A tryptophan on one of the target's strands lies beside a patch of helices and acidic loops, and this is where our nanobody is modelled to sit. The target is a YybH family protein from Nocardia fluminea.

Target sequence: MLAAITGVFGRLEAALTAKDAAAFDSVFTDDVVFVNPAGSVFLSWDELHAYHLAAMGKMPDAEAHFEILAMRCLAGGHAIVTVEQTLRTPDFSVTNRGTWVFTERDGTWWVCSVHNMNLAGSADGNAA

Starting nanobody: QVQLVESGGGLVRTGGSLRLSCAASGSRFGILFTKWYRQAPGLQREWIATIYRSGKAEYASSVEGRFTGSRENEETVYLYLNNLEPEDTAVYYCEVVIAGTGDRYWGQGTQVTVSS

The predicted pose of the binder on its target:
Amino acid sequence: MLAAITGVFGRLEAALTAKDAAAFDSVFTDDVVFVNPAGSVFLSWDELHAYHLAAMGKMPDAEAHFEILAMRCLAGGHAIVTVEQTLRTPDFSVTNRGTWVFTERDGTWWVCSVHNMNLAGSADGNAA
Amino acid sequence: QVQLVESGGGLVRTGGSLRLSCAASGSRFGILFTKWYRQAPGLQREWIATIYRSGKAEYASSVEGRFTGSRENEETVYLYLNNLEPEDTAVYYCEVVIAGTGDRYWGQGTQVTVSS
């Protein structure tokens, strides 16, 4: 479980750094619920993908990093992961934190819910 | 190993219809979304449709209203070509993106020929 979920975040880092919305969104369920750091809500994979295409098209070149701060395993093949997301450029970095809910389906871990938030006093985040 | 097969092309008269199929076998997680392209002789490859995971579709203006994309299941997408014109003569390609990985695959192409 930990190794598999860590692997998912590794793929998300690579995809976000490459600004590859298709690769990034390949880990979400059809019915994902996603709240971005600014509080916008996306209620399906299609809505989330449209948002990521637009947002990644506006991003400066940056290196993405996800750090797992905590993980709680739940019965029935679910996990709640507290994660810190950082985008770094040579000139600045922006950081948000979020709660990510994973569900296991046929031996693979998928993301079904995300609630990201900007840290107090940080710039308006539009990272995934 | 994912293998992508396009089919359904052929020779049809002006005003006729065809159904193209794009099937991705060997995928553990199925198709995330599909893009359709076509290439007429002597021209550049042209995007014509995207069929999303939900089954929603977007179309190039040149085909909107005549072509309809649909998702049959996790492995197969159809493109219905209606009211065909000689200008629609081309090799049609599908590109699929695989769920869970984001890997991209192209089909080999299927010929559509529209006669006067």

That tryptophan is the target's Trp110. Numbering runs sequentially along each chain, without an antibody scheme. All structures and outcomes here are computed predictions, plausible but unverified by measurement. Each trial alters the current lead, meaning the best design so far.

## G100S

In the binder's CDR3, Gly100 hydrogen-bonds through its backbone to target Arg11 and Ser26. Does G100S weaken or strengthen the grip?

It is predicted to weaken it. No reliable binding arrangement emerges, so the contacts cannot say why.

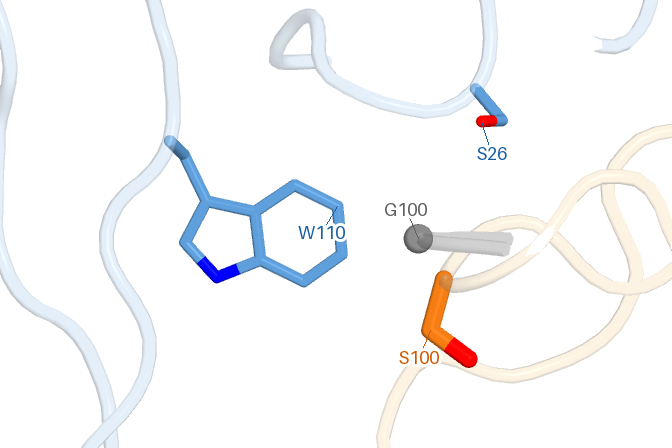
G100S overlaid on the earlier design's pose, with the old residue gray, the new one orange, and target Ser26 and Trp110 blue. Each close-up shows one of several predicted models, with close polar atoms joined by dashes; some don't hold up in repeat predictions, and the text doesn't count them.

## R28H/I98S

Binder Arg28, in CDR1, hydrogen-bonds to the backbone of target Asp106, while CDR3's Ile98 grazes target Ser26. How does R28H/I98S affect binding?

Negatively, the prediction says. The binder's placement becomes uncertain, and neither swap can be blamed alone.

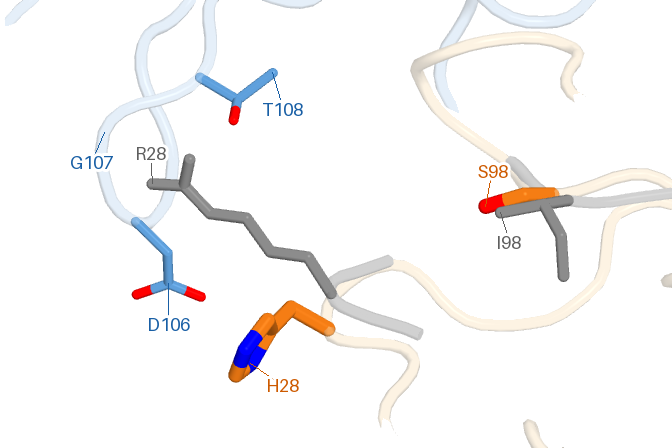
R28H/I98S, shown with target Asp106, Gly107 and Thr108.

## F29S/K56Y

Binder Phe29, in CDR1, rests against target Thr108 and Trp110, and CDR2's Lys56 brushes target Asp46. True or false: F29S/K56Y makes a weaker binder.

True, as modelled. No dependable pose appears. Losing the phenylalanine's packing may matter, though the two swaps cannot be separated.

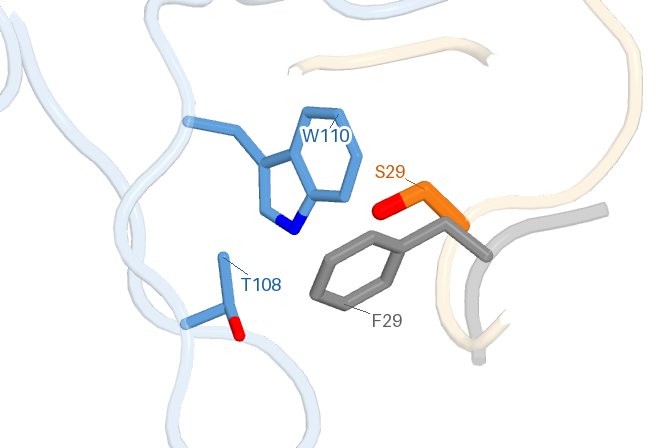
F29S overlaid on the earlier pose, with target Thr108 and Trp110.

## R104H

Binder Arg104, in CDR3, forms a salt bridge with target Asp20. What's the outcome of R104H?

A reduction in predicted binding, with no clear docking position. Histidine is shorter and mostly neutral, so this design may depend on the charge pair.

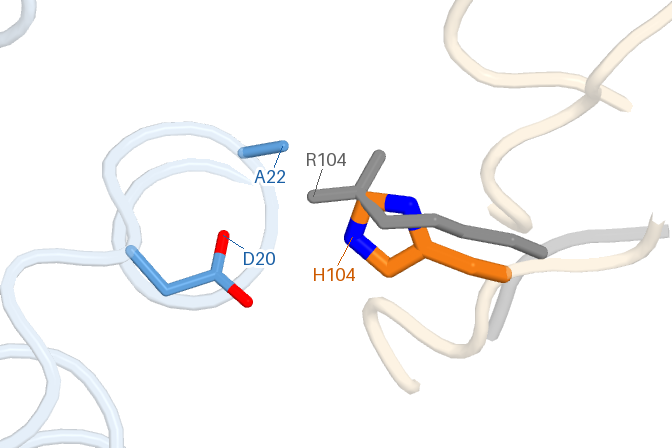
R104H with target Asp20 and Ala22.

## G100I

Binder Gly100 meets target Arg11 and Ser26 using only its backbone. Does G100I make a weaker binder?

Yes, a weaker one is predicted. The pose is unresolved, though a side chain that branches so near the backbone may fit poorly here.

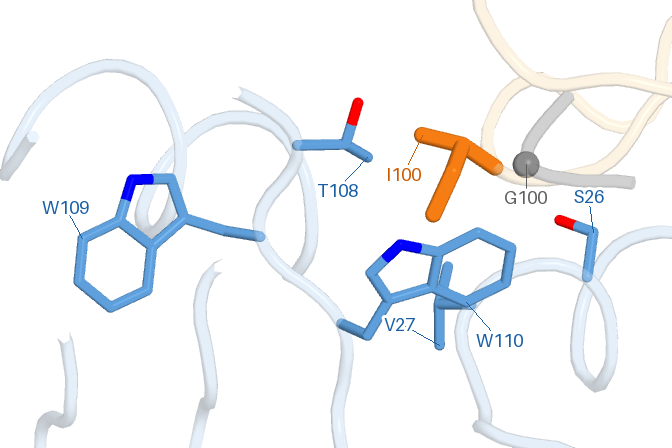
G100I with target Ser26, Val27, Thr108, Trp109 and Trp110.

## S54R

Binder Ser54, in CDR2, hydrogen-bonds to target Asp46. Does S54R loosen or tighten the grip?

It loosens the computed grip and leaves no trustworthy pose. Arginine complements aspartate's charge, but may be too long to replace a compact hydroxyl.

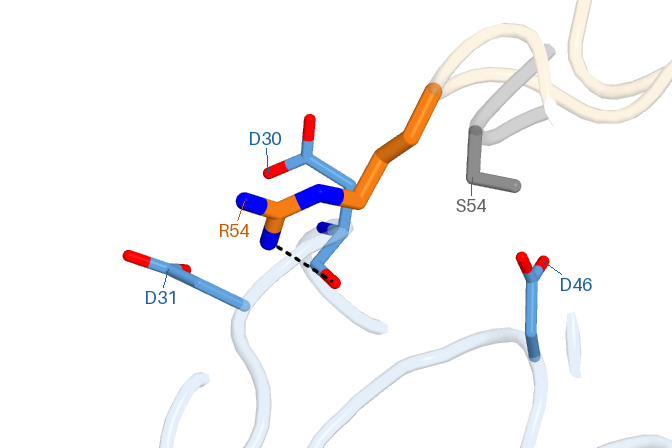
S54R with target Asp30, Asp31 and Asp46.

## G102A

Binder Gly102, in CDR3, skims target Ala22, Ala23 and Ser26. What is the impact of G102A?

Negative, by prediction, and the binder cannot be placed with confidence. Perhaps the loop needs glycine's flexibility, or a methyl group crowds the target's helix.

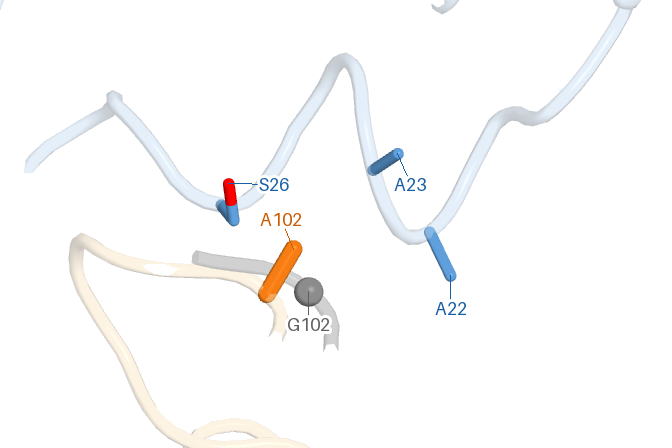
G102A with target Ala22, Ala23 and Ser26.

## G100Y

The current lead is still the starting design, its Gly100 backbone bonded to target Arg11 and Ser26. True or false: G100Y weakens binding.

False: predicted binding is far stronger, and this becomes the current lead. Tyr100 keeps the backbone link to target Ser26, lies against Arg11, Val27, Thr108, Trp109 and Trp110, and hydrogen-bonds to Arg11 and the Trp109 backbone. Elsewhere, binder Arg28 gains a hydrogen bond to target Thr108, while binder Arg53 loses its salt bridge to target Asp30.

A flat ring with a polar group can both pack and hydrogen-bond, which may explain the result. Serine lacks the surface, and isoleucine the polarity.

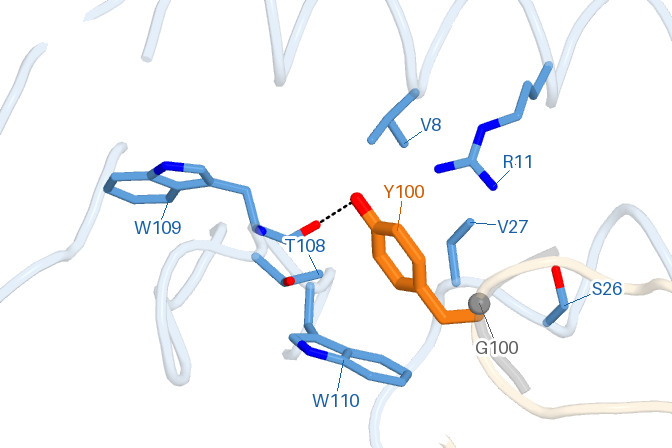
G100Y with target Arg11, Ser26, Val27, Thr108, Trp109 and Trp110.

## R104H alongside Tyr100

Binder Arg104 still pairs with target Asp20. What does R104H do now?

It brings no meaningful shift in predicted binding and is not kept. His104 touches and hydrogen-bonds to target Asp20. Binder Tyr52 gains contact with target His49, and binder Gly102 bonds to target Ser26. However, binder Phe33 loses its packing against target Trp45, and binder Arg53 lets go of target Phe28 and Asp30. The gains and losses plausibly cancel.

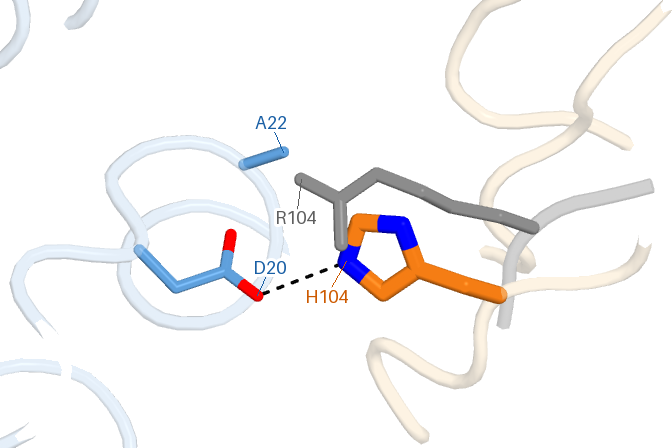
R104H with target Asp20 and Ala22.

## F33L/Y100H

Binder Phe33, in CDR1, leans on target Ala22 and Trp45, while binder Tyr100 spans the space from target Arg11 to Trp110. Does F33L/Y100H make a weaker binder?

No, a far stronger one is predicted, and both swaps enter the current lead. His100 retains hydrogen bonds to target Arg11, Ser26 and the Trp109 backbone, and sits against Thr108 and Trp110. Leu33 only brushes target Ala22, Trp45 and His49, but binder Tyr52 now settles against the latter two. Binder Arg53 gives up target Trp45 and recovers its salt bridge to Asp30.

The smaller side chains may let the loops seat better, though neither swap can claim the gain alone.

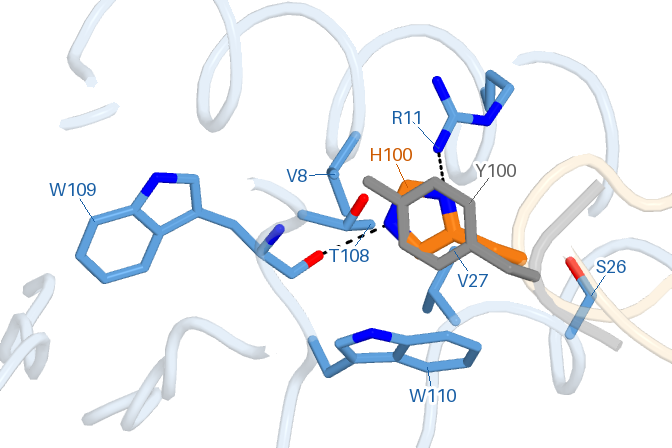
Y100H with target Arg11, Ser26, Val27, Thr108, Trp109 and Trp110.

## L33R/K56G

Binder Leu33 makes light contact with target Ala22, Trp45 and His49, as binder Lys56 does with target Asp46. Does L33R/K56G weaken or strengthen the grip?

It greatly weakens the predicted grip, and no convincing pose remains. A charge beside that largely nonpolar patch could be costly, or glycine could loosen CDR2.

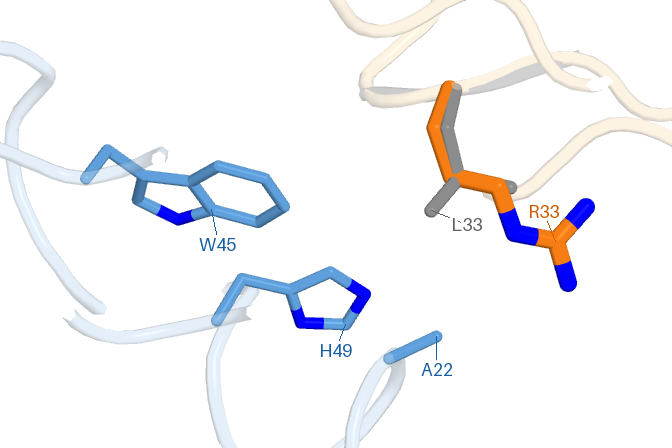
L33R overlaid on the earlier pose, with target Ala22, Trp45 and His49.

## R28S/T101V

Binder Arg28 hydrogen-bonds to target Thr108 and the Asp106 backbone, and CDR3's Thr101 grazes target Arg11 and Ser26. How does R28S/T101V affect binding?

The expected effect is negative. Val101 makes the same faint contacts, but Ser28 has no lasting hold, and binder Arg53 loses its bond to the backbone of target Phe28. The missing hydrogen bonds are a plausible cause.

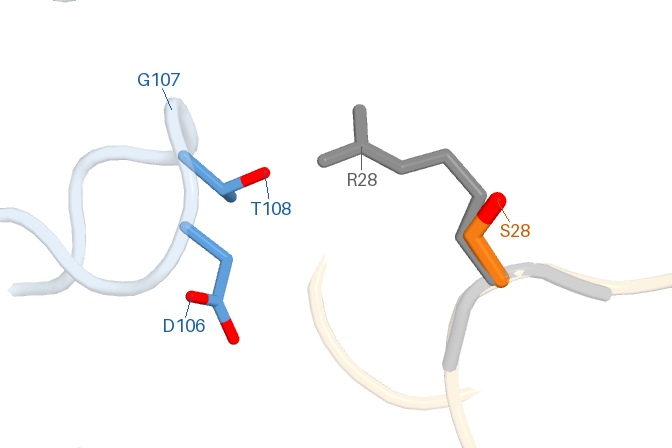
R28S with target Asp106, Gly107 and Thr108.

## R28L

Here binder Arg28, with its bonds to target Asp106 and Thr108, changes alone. True or false: R28L weakens binding.

True, according to the prediction. Leu28 finds no stable partner, and binder Ala99 loses its packing against target Trp110. Arginine's long reach and hydrogen-bond donors seem to be what suits this spot.

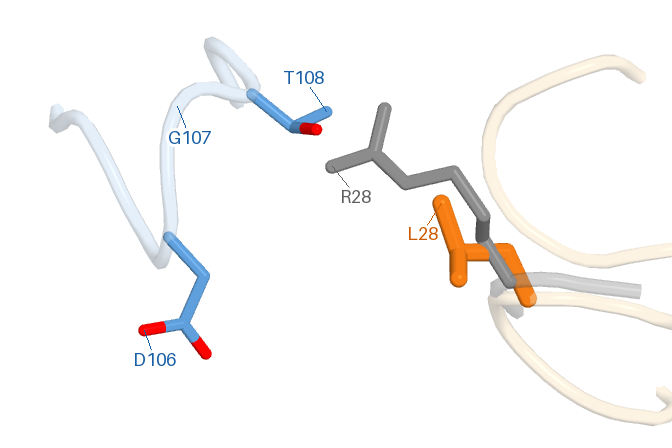
R28L with target Asp106, Gly107 and Thr108.

## R104H alongside Leu33 and His100

In the current lead, Arg104 retains its salt bridge to target Asp20. What's the outcome of R104H here?

An improvement in predicted binding, so it joins the current lead. His104 hydrogen-bonds to target Asp20, which by itself does not explain the gain. The same swap has now been harmful, neutral and helpful, so its value appears to depend on the rest of the binder.

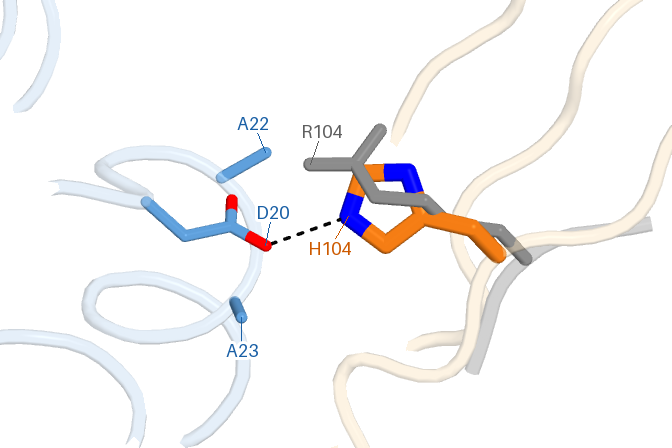
R104H with target Asp20, Ala22 and Ala23.

## H100G

Binder His100 bonds to target Arg11, Ser26 and Trp109 and rests against Thr108 and Trp110. Does H100G make a weaker binder?

Yes, weaker as computed. Glycine keeps only backbone bonds to target Arg11 and Ser26, and binder Ala99 slips off target Trp110. This single swap suggests that the ring itself contributes.

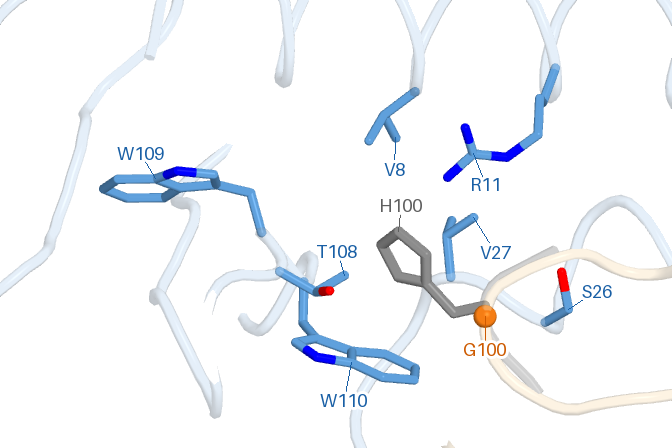
H100G with target Arg11, Ser26, Val27, Thr108, Trp109 and Trp110.

## L32M

Binder Leu32, in CDR1, nestles against target Ser26 and Trp45. Does L32M loosen or tighten the grip?

It loosens the modelled grip. Met32 keeps both contacts and adds target Ala22, but binder Ala99 no longer rests on target Trp110. The longer side chain may nudge CDR3 out of place.

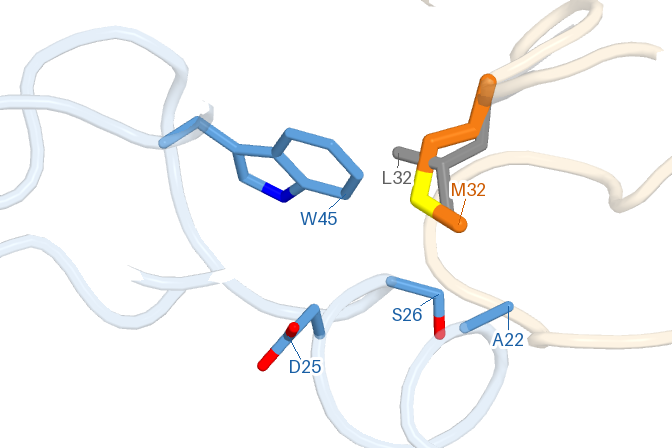
L32M with target Ala22, Asp25, Ser26 and Trp45.

## What this target wants

The best design carries F33L/G100H/R104H relative to the start and is predicted to bind far better.

Final sequence: QVQLVESGGGLVRTGGSLRLSCAASGSRFGILLTKWYRQAPGLQREWIATIYRSGKAEYASSVEGRFTGSRENEETVYLYLNNLEPEDTAVYYCEVVIAHTGDHYWGQGTQVTVSS

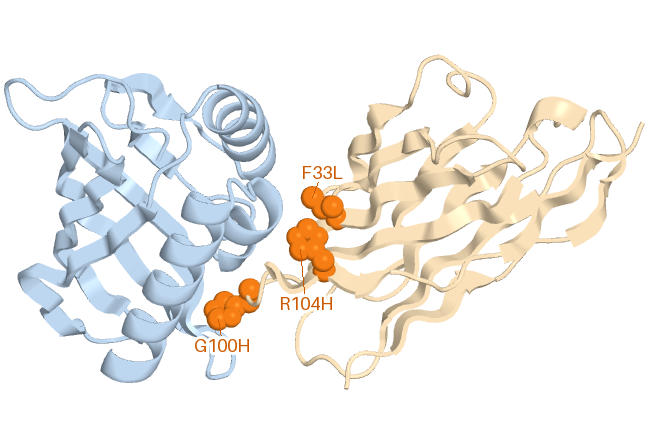
The final complex, with the target pale blue, the binder pale orange and the side chains changed by F33L/G100H/R104H as orange spheres.

The predictions favor a polar aromatic ring, histidine or tyrosine, at binder position 100, where it can lie against target Thr108 and Trp110 while hydrogen-bonding to Arg11 and the Trp109 backbone. Glycine, serine and isoleucine all do worse.

In CDR1, they favor Arg28 reaching target Asp106 and Thr108, and leucine over methionine at 32, against target Trp45. Binder Phe29 and a modest nonpolar residue at 33 also look useful, though that evidence comes from paired swaps. In CDR2, Tyr52 covers target Trp45 and His49 and Arg53 pairs with target Asp30, but neither is varied here.

Binder positions 54 and 102 fare better as serine and glycine than with the larger replacements tried, and L33R/K56G is a pairing to avoid. Opposite target Asp20, histidine at binder position 104 is favored only once Leu33 and His100 are present, so a rejected swap can deserve another trial after the interface changes.